The binder covered a surface of a bacterial SMI1/KNR4 family protein made up of aspartate-rich loops, a loop bearing histidine and other aromatic residues, and adjoining strands and helices. It was an antibody Fv, and each mutant was compared with the parent, meaning the best design up to that point. All structures were computer models, and all effects on binding were predicted from them rather than measured.

Target sequence: MKLLNAKELYDTFEYPESFQKVVELNLIDYDLWYLMSNEQVLTRIEGLKNRYPNRKLIPFARRDDSDDIACFEIGKADKVEIIHDFTGVGYEQRKEFETFWDWFKSAIDEMVEYNE

Starting Fv: VH: DVQLQESGPSLVKPSQTLSLTCSVTGDSITDRMKSWIRKFPGNRLEYMGFVTRRGKTHYNPSLKSRISITRDTSKNQYYLDLNSVTTEDTATYYCANGAPLYWGQGTLVTVSA VL: DIVLTQSPATLSVTPGNSVSLSCRASQSVDDDLHWYQQKSHESPRLLIKYAYVLESGIPSRFSGSGSGTDFTLSINSVETEDFGMYFCQQSKSYLVTFGGGTKLEIK

Predicted structure:
């Protein structure tokens, strides 16, 4: 999977090194969570800008069993925010993870639990 | 303005395959996940399974050997096939958009000899 | 499977009074619990998502509360159009489940 460069998203954004490592290892599909293609990221980021204009969210993953997406946000390093898109302003964020690795571990745990 | 409409036979004989179509208007079936739910007599609801935006399917384990969900993006339709039906499969069948669920109109299917 | 137990099974109320409907999960579902209304001969309609978020177009007399295992749907000043079945649904598990429903009827 090829990552978008920072100028195609936001001038000051760089993907966290942890996320880049997961992409480098080709760890893309976790059954429930999966990483979005570049085309999907571009489409979703336009929608998020329109619905939540006061936020600068960078979507990177989505779920098969809901409409939730995982996002980075400008100024928040590798914190991961879970967004339920199409929700009214102020109610879109369902939860957050302090680091990308925290989210990744949770996504893998969920995959294991559902396949037991 | 997404609309979902179920269609198919209202009567199916035991041992046959129940086949239903969900026609989607107002948006593409690849924009959100789509699911099938059924409501038995006595108001019990059962989630049958879903198809993702990528076309991957996930089924209720109780139905896994009998259920198939497929789609045709060119017709903007997705389908339910339930094999080897019995009278216990008599229910109102709903297609649904997204999570949480936005339900279609529902169609009653009776399984009777 | 996550079992959702709704209580009471039937709730009789005079219009104008307020009621609360309970949904209890067999294990924590965080806030991944949703409420639906189904009137006779109609499809279910989403009322509340994620425990407490009112769906667009739903009257403000409806509200939801709770997290984890204990959830409540409240209707302030029940109107005659509110009679029908109410179902809770969890989406914490890959295998979605529903409660058995509460019938709200006129007293």
């Amino acid at each position: 999977m090829k990552l978008l460069n920072a100028k195609e998203l936001y001038d000051t954004f760089e993907y966290p090194e942890s996320f880049q490592k997961v992409v480098e290892l080709n760890l893309i599909d976790y059954d429930l969570w999966y990483l979005m293609s570049n085309e999907q990221v571009l489409t979703r980021i336009e929608g998020l800008k329109n619905r939540y204009p006061n936020r600068k969210l960078i979507p990177f993953a989505r779920r098969d069993d809901s409409d939730d997406i995982a996002c980075f946000e400008i100024g928040k390093a590798d914190k991961v925010e879970i967004i339920h898109d199409f929700t009214g302003v102020g109610y879109e964020q369902r939860k957050e993870f302090e680091t990308f690795w925290d989210w990744f571990k949770s996504a893998i745990d969920e995959m294991v639990e559902y396949n037991e | 303005d997404v609309q979902l409409q179920e269609s198919g036979p209202s009567l199916v004989k035991p041992s046959q395959t129940l086949s239903l179509t969900c026609s989607v208007t107002g948006d593409s079936i690849t924009d959100r996940m789509k699911s099938w739910i059924r409501k038995f007599p006595g108001n019990r609801l059962e989630y049958m399974g879903f198809v993702t935006r990528r076309g991957k399917t996930h089924y209720n384990p109780s139905l896994k050997s009998r259920i198939s969900i497929t789609r045709d993006t060119s017709k903007n339709q997705y389908y339910l096939d339930l094999n080897s039906v019995t009278t216990e499969d008599t229910a109102t069948y709903y297609c649904a958009n997204g999570a949480p669920l936005y339900w279609g109109q529902g169609t009653l299917v009776t399984v009777s000899a | 499977d996550i079992v959702l137990t709704q209580s009471p099974a039937t709730l009789s109320v005079t219009p104008g009074n307020s009621v609360s409907l309970s949904c209890r999960a067999s294990q924590s579902v965080d806030d991944d619990l949703h409420w639906y209304q189904q009137k006779s001969h109609e499809s279910p309609r989403l009322l509340i998502k994620y425990a407490y978020v009112l769906e667009s177009g739903i009257p403000s007399r409806f509200s939801g509360s709770g997290s984890g295992t204990d959830f409540t749907l409240s209707i302030n000043s029940v109107e005659t159009e509110d009679f029908g079945m109410y179902f809770c649904q969890q989406s914490k598990s890959y295998l979605v489940t529903f409660g058995g429903g509460t019938k709200l009827e006129i007293k």

Numbering runs sequentially along each chain, not by an antibody scheme. Binder residues are marked VH or VL, and unmarked residues belong to the target.

## Mutant 1

VL V53A/Y94K replaced a valine that rested on Tyr91 and a tyrosine that lay against Leu32 and Tyr114. Predicted affinity was higher, and this mutant became the parent. VL Ala53 still reached Tyr91, while VL Lys94 stayed against Tyr114 and hydrogen-bonded to its backbone. That bond may have helped, although the lysine was not tested alone.

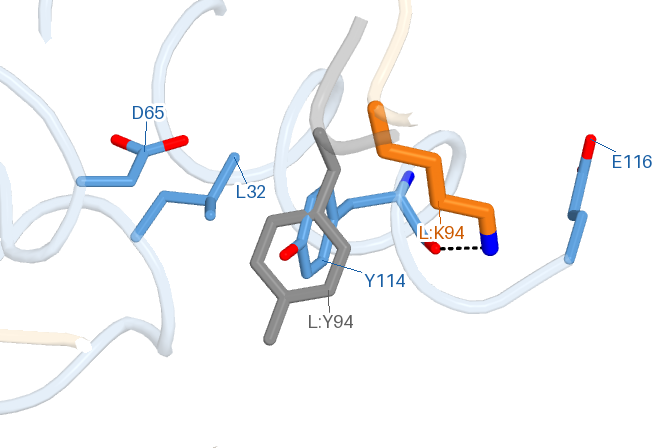
VL Y94K near Leu32 and Tyr114, with the old side chain gray, the new one orange and target residues blue. These views use one predicted model apiece and draw its polar contacts as dashes; the text follows the consensus of the predictions, so the two can differ.

## Mutant 2

VH T52M was combined with VL V29I/D32Y. VH Thr52 had hydrogen-bonded to Asp64, VL Asp32 had a salt bridge to Arg94, and VL Val29 had no stable contact. The mutant outperformed the parent in silico and replaced it. In a shifted pose, VH Met52 spanned Asp64 and Tyr114, VL Tyr32 grazed Glu110, and VL Ile29 stayed off the target. VH Arg32 gained contacts with Asp65 and the Ser66 backbone, so the new fit may have outweighed the lost polar bonds.

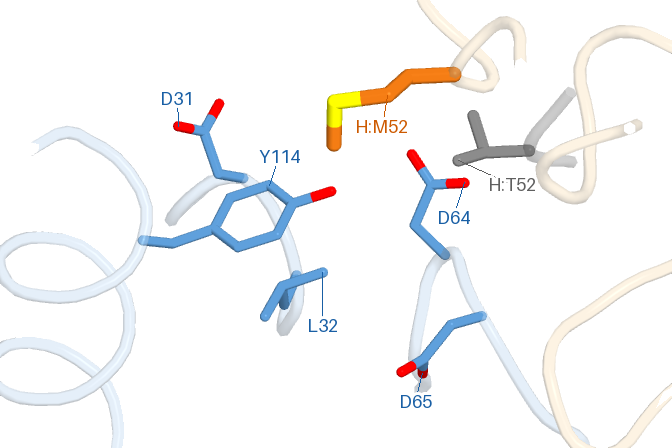
VH T52M beside Asp64, Asp65 and Tyr114.

## Mutant 3

VH G98Y and VL A53Q/K94W replaced a glycine at the edge of Asp65, an alanine against His84 and the lysine bonded to Tyr114. The mutant was predicted to bind far more weakly and was dropped. It could not be placed reliably on the target, leaving its contacts unknown. Crowding by three larger side chains was one possible cause.

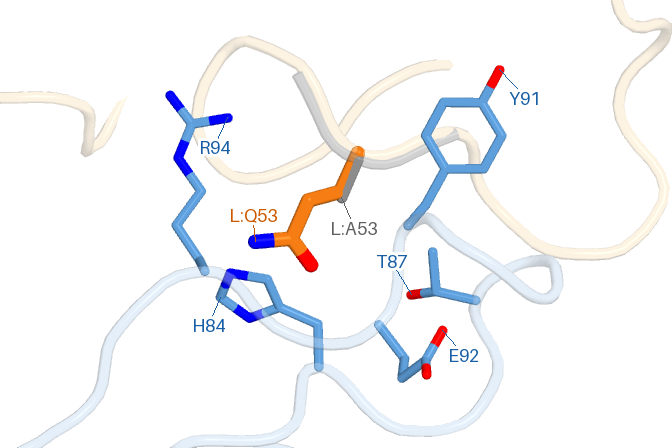
VL A53Q laid onto the parent's pose, near His84, Thr87 and Tyr91.

## Mutant 4

VH R32Q was paired with VL Y52D. The arginine had run along Asp64 to Asp67, bonding to the Ser66 backbone and salt-bridging Asp67, while the tyrosine had skimmed Tyr91 and Arg94. Predicted affinity was essentially unchanged, and the parent stayed. VH Gln32 hardly reached Asp67, but VL Asp52 met Tyr91 and formed a salt bridge with Arg94. A gain on one chain may have offset a loss on the other.

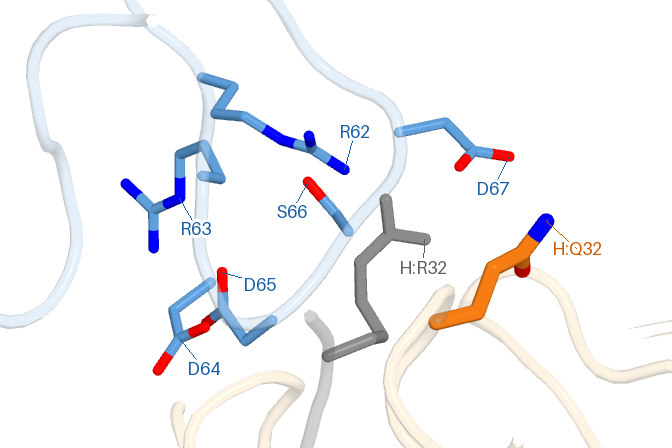
VH R32Q along the target segment from Arg62 to Asp67.

## Mutant 5

VH R53Y and VL A53I changed an arginine that lay on Tyr34 and salt-bridged Asp29 and Asp64, and the alanine next to His84. The pair was computed to be strongly unfavorable and was discarded. The pose moved, with VH Tyr53 hydrogen-bonding to Arg62 and Asp67, VL Ile53 making only glancing contacts, and VH Arg32 losing its bond to Ser66. Neutral hydrogen bonds may have been a poor exchange for two salt bridges, though the isoleucine could also have contributed.

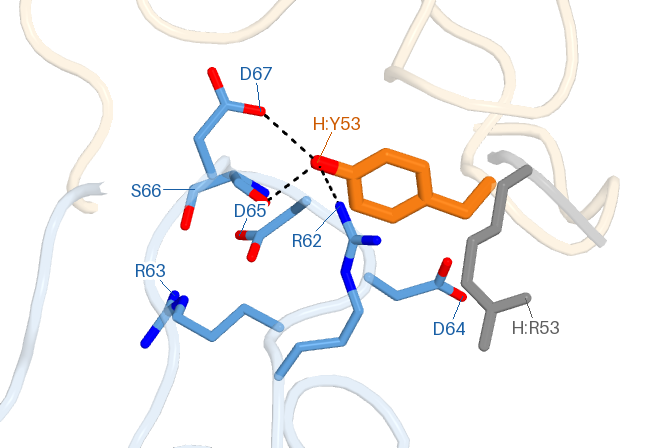
VH R53Y near Arg62, Asp64 and Asp67, with the parent laid onto the new pose.

## Mutant 6

VL Y50G removed a tyrosine that hydrogen-bonded to Ser66 and leaned on Asp68 and His84. Predicted affinity was lower, so the tyrosine was kept. VL Gly50 only brushed His84 and Thr87. The missing ring and hydroxyl probably cost more than was recovered by a new contact between VH Met52 and target Asp31.

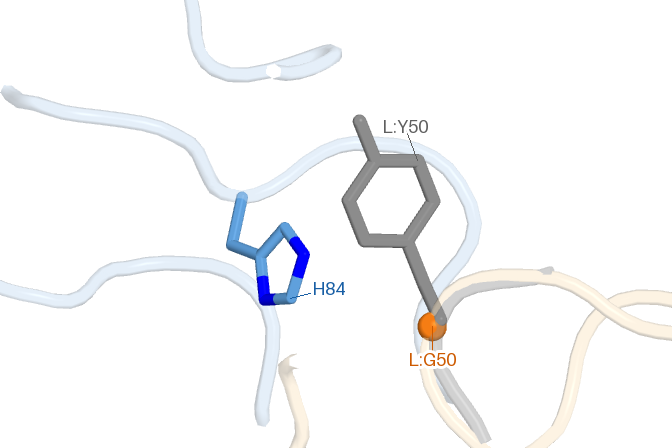
VL Y50G beside His84, with the parent superposed on the new pose.

## Mutant 7

VL D31L/Y50W altered the same tyrosine along with an aspartate that paired with Arg94. The mutant underperformed in silico and was set aside. VL Leu31 touched Arg94 but could not complement its charge, and VL Trp50 found no lasting partner. The pose also shifted, and VH Arg32 lost packing on Asp65, Ser66 and Asp67. Any of these losses could have mattered.

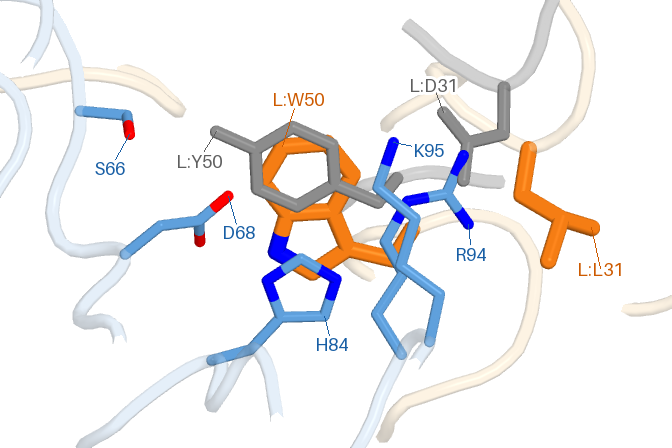
VL D31L/Y50W with Ser66, Asp68, His84 and Arg94.

## Mutant 8

VH R54S shortened an arginine that formed a salt bridge with Asp29. The substitution was computed to be about neutral and was not adopted. VH Ser54 made no stable contact, while VH Met52 picked up target Asp31. The salt bridge seemed dispensable in this parent, perhaps because VH Arg53 also paired with Asp29.

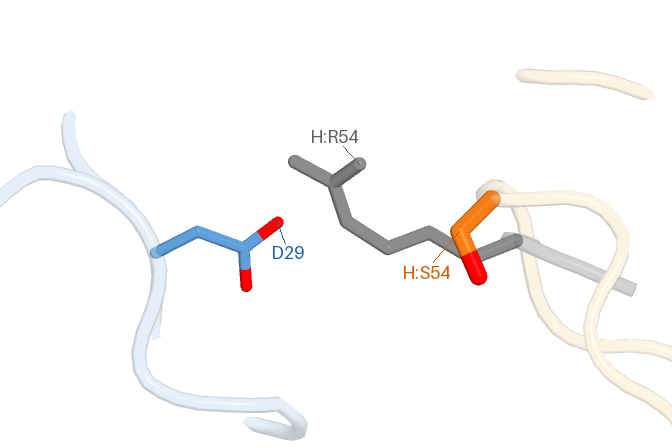
VH R54S next to Asp29.

## Mutant 9

VH R53H came with VL Y50W/S56N. VH Arg53 had bridged Asp29 and Asp64, VL Tyr50 had contacted Ser66, Asp68 and His84, and VL Ser56 had shared a backbone hydrogen bond with Phe86. Binding was predicted to be weaker, and the parent stood. In an altered pose, VH His53 hydrogen-bonded to Tyr34 and Arg62 but made no salt bridges, VL Trp50 touched only His84, and VL Asn56 lost contact. Lost charge pairing was again a plausible cause, though inseparable from the VL changes.

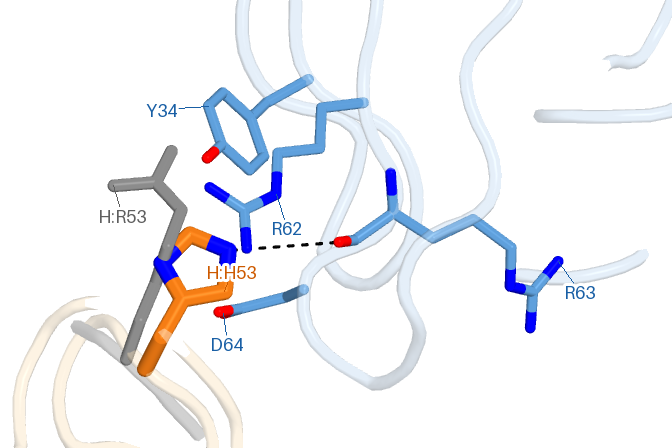
VH R53H among Tyr34, Arg62 and Asp64, with the parent laid onto the new pose.

## Mutant 10

VH M52Q and VL S91T replaced the methionine lying across Asp64 and Tyr114 and a serine with no regular target contact. The pair was computed to be favorable and was carried forward. VH Gln52 hydrogen-bonded to Tyr114, while VL Thr91 remained off the target. An amide may have suited these polar surroundings better than methionine, although an indirect effect of the threonine could not be excluded.

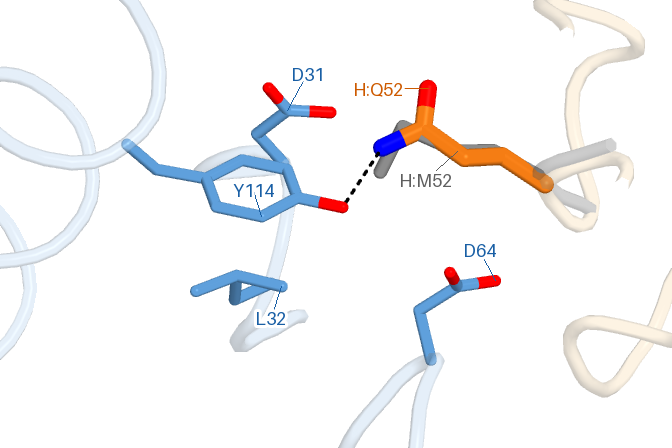
VH M52Q near Asp64 and Tyr114.

## Mutant 11

VH Y102Q was joined by VL Y50F/E55D. In the new parent, VH Tyr102 grazed Asp67, VL Tyr50 rested on His84 and Arg94, and VL Glu55 skirted Phe86 to Gly88. Predicted affinity fell, and none of the three was kept. VL Phe50 preserved the packing, VL Asp55 just reached Phe86, and VH Gln102 lost contact. These small local changes did not clearly explain the result, though hydrogen bonds to target Asp31 and Tyr34 were lost elsewhere.

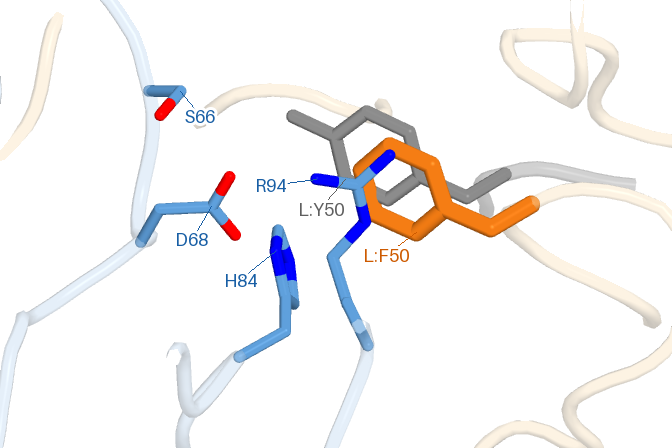
VL Y50F with Ser66, Asp68, His84 and Arg94.

## Mutant 12

VH I29V/R32Q/R54S changed a noncontacting isoleucine, the arginine lining Arg63 to Asp67, and the arginine now paired with target Asp29 and Asp31. The mutant underperformed by a wide margin in silico and was rejected. VH Gln32 held only a hydrogen bond to Asp67, and VH Val29 and VH Ser54 had no stable contacts. Both arginine substitutions had been tolerated separately in an earlier parent. Losing both charges, without VL Asp52 to compensate, may have been too much against this acidic surface.

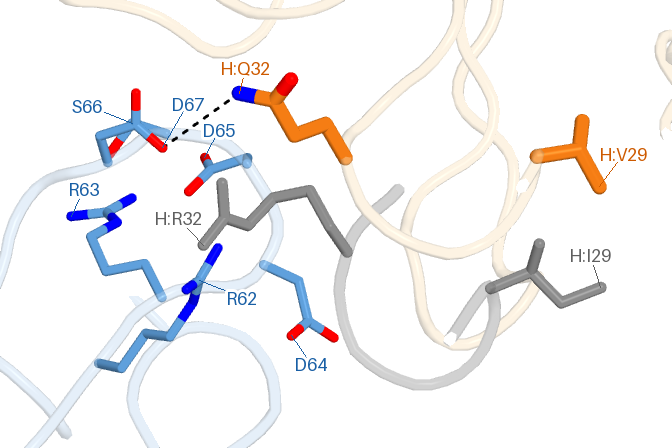
VH I29V/R32Q with target residues Arg62 to Asp67.

## Mutant 13

VH R32Y/R54K replaced the same two salt-bridging arginines, and VL S56K replaced a serine touching Phe86 and Thr87. This combination was predicted to bind more weakly than the parent, which was retained. VH Tyr32 hydrogen-bonded to Arg62 and Asp67, VH Lys54 paired with Asp29 alone, and VL Lys56 kept the serine's contacts. The missing salt bridges to target Asp67 and Asp31 were the likeliest cost.

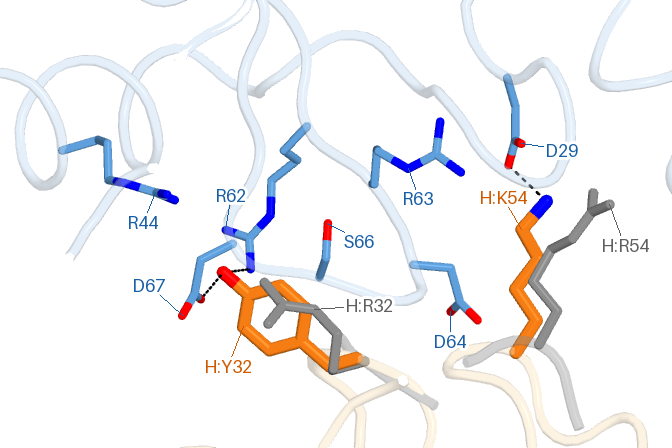
VH R32Y/R54K near Asp29, Arg62 and Asp67.

## Mutant 14

VH Q52K/R54K exchanged the glutamine bonded to Tyr114 and the arginine bridging target Asp29 and Asp31. The two lysines were computed to be unfavorable and were not kept. VH Lys52 took over the salt bridge to target Asp31 and touched Asp64, while VH Lys54 held Asp29. The added charge apparently only redistributed existing pairings, while hydrogen bonds to Tyr114, Tyr34 and the Arg63 backbone disappeared.

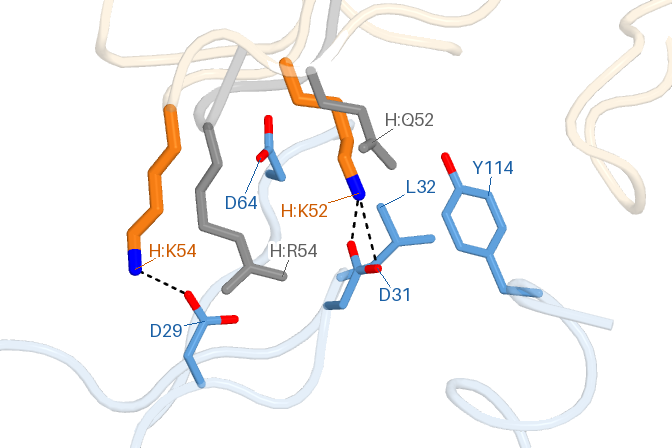
VH Q52K/R54K with target Asp29, Asp31, Asp64 and Tyr114.

## Mutant 15

VL E55M replaced a glutamate in marginal contact with Phe86, Thr87 and Gly88. Predicted affinity was much higher, making this mutant the parent. VL Met55 settled against Phe86, whose aromatic ring probably suited a flexible nonpolar side chain better than a carboxylate. Elsewhere, VL Lys49 reached His84, VH Asp31 hydrogen-bonded to Gln40 and VH Tyr102 to Asp67, although VH Arg32 lost its packing on Asp67.

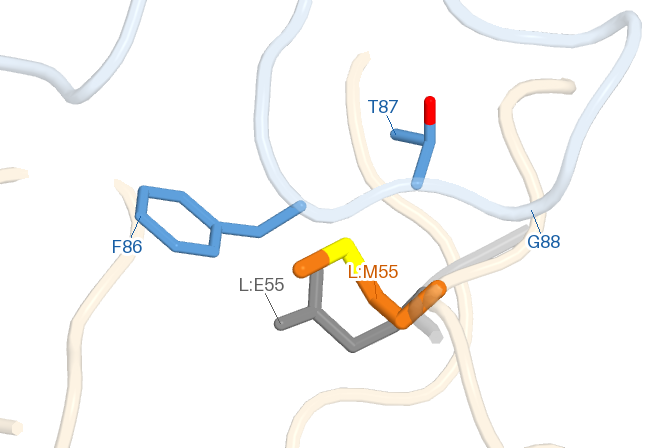
VL E55M beside Phe86, Thr87 and Gly88.

## Mutant 16

VL A53V restored the starting valine where alanine lightly touched His84, Thr87 and Tyr91. The reversion underperformed in silico, so alanine stayed. VL Val53 packed against His84 and Thr87, while VL Lys49 left Thr87 and paired with Asp68. The contacts gave no clear explanation, but a preference for a small residue here also fitted mutants 1, 3 and 5.

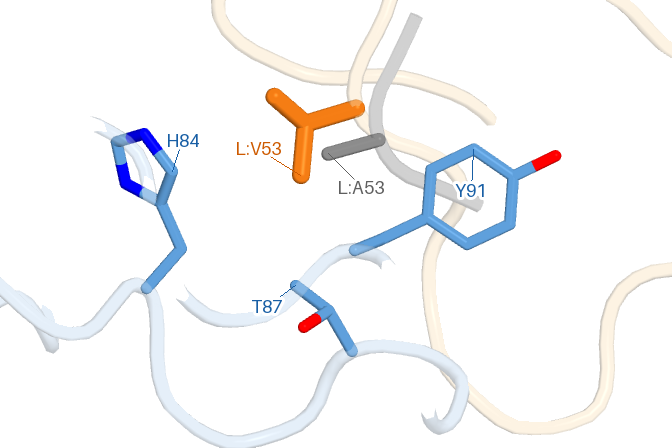
VL A53V among His84, Thr87 and Tyr91.

## The resulting design

Mutant 15 was the best overall and was predicted to bind far more tightly than the starting Fv. It carried VH T52Q and VL V29I/D32Y/V53A/E55M/S91T/Y94K, and its interface was modelled with confidence.

Final Fv: VH: DVQLQESGPSLVKPSQTLSLTCSVTGDSITDRMKSWIRKFPGNRLEYMGFVQRRGKTHYNPSLKSRISITRDTSKNQYYLDLNSVTTEDTATYYCANGAPLYWGQGTLVTVSA VL: DIVLTQSPATLSVTPGNSVSLSCRASQSIDDYLHWYQQKSHESPRLLIKYAYALMSGIPSRFSGSGSGTDFTLSINSVETEDFGMYFCQQTKSKLVTFGGGTKLEIK

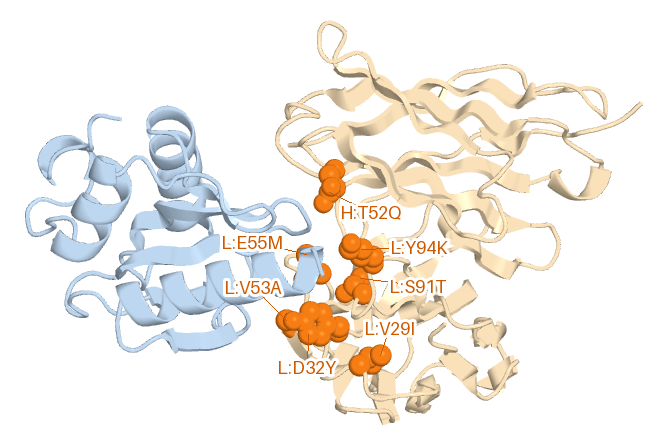
The whole final complex, with the target pale blue, the binder pale orange and side chains that differ from the start as orange spheres.

## What the predictions favored

At the acidic loops, the predictions favored VH Arg32 against Asp67 and its neighbors, and VH Arg53 between Asp29 and Asp64, though neither was substituted alone. VH Arg54 looked more expendable. Around Tyr114 they favored hydrogen-bonding side chains, VH Gln52 and VL Lys94, each of which arrived with another substitution.

From His84 to Arg94, the preferred arrangement was a nonpolar VL Met55 on Phe86, a small VL Ala53 and an aromatic VL Tyr50, each supported by a single-substitution mutant. VL Asp31 paired with Arg94, and the backbones of VL Leu54 and VL Ser56 bonded to Gly88 and Phe86.

The predictions argued against removing VH Arg32 and VH Arg54 together, an acidic residue facing Phe86, extra bulk at VL position 53, and glycine at VL position 50. With less certainty, because other substitutions accompanied them, they also disfavored tryptophan or phenylalanine at VL position 50, lysine at VH position 52, and aromatic rings in place of the salt-bridging arginines.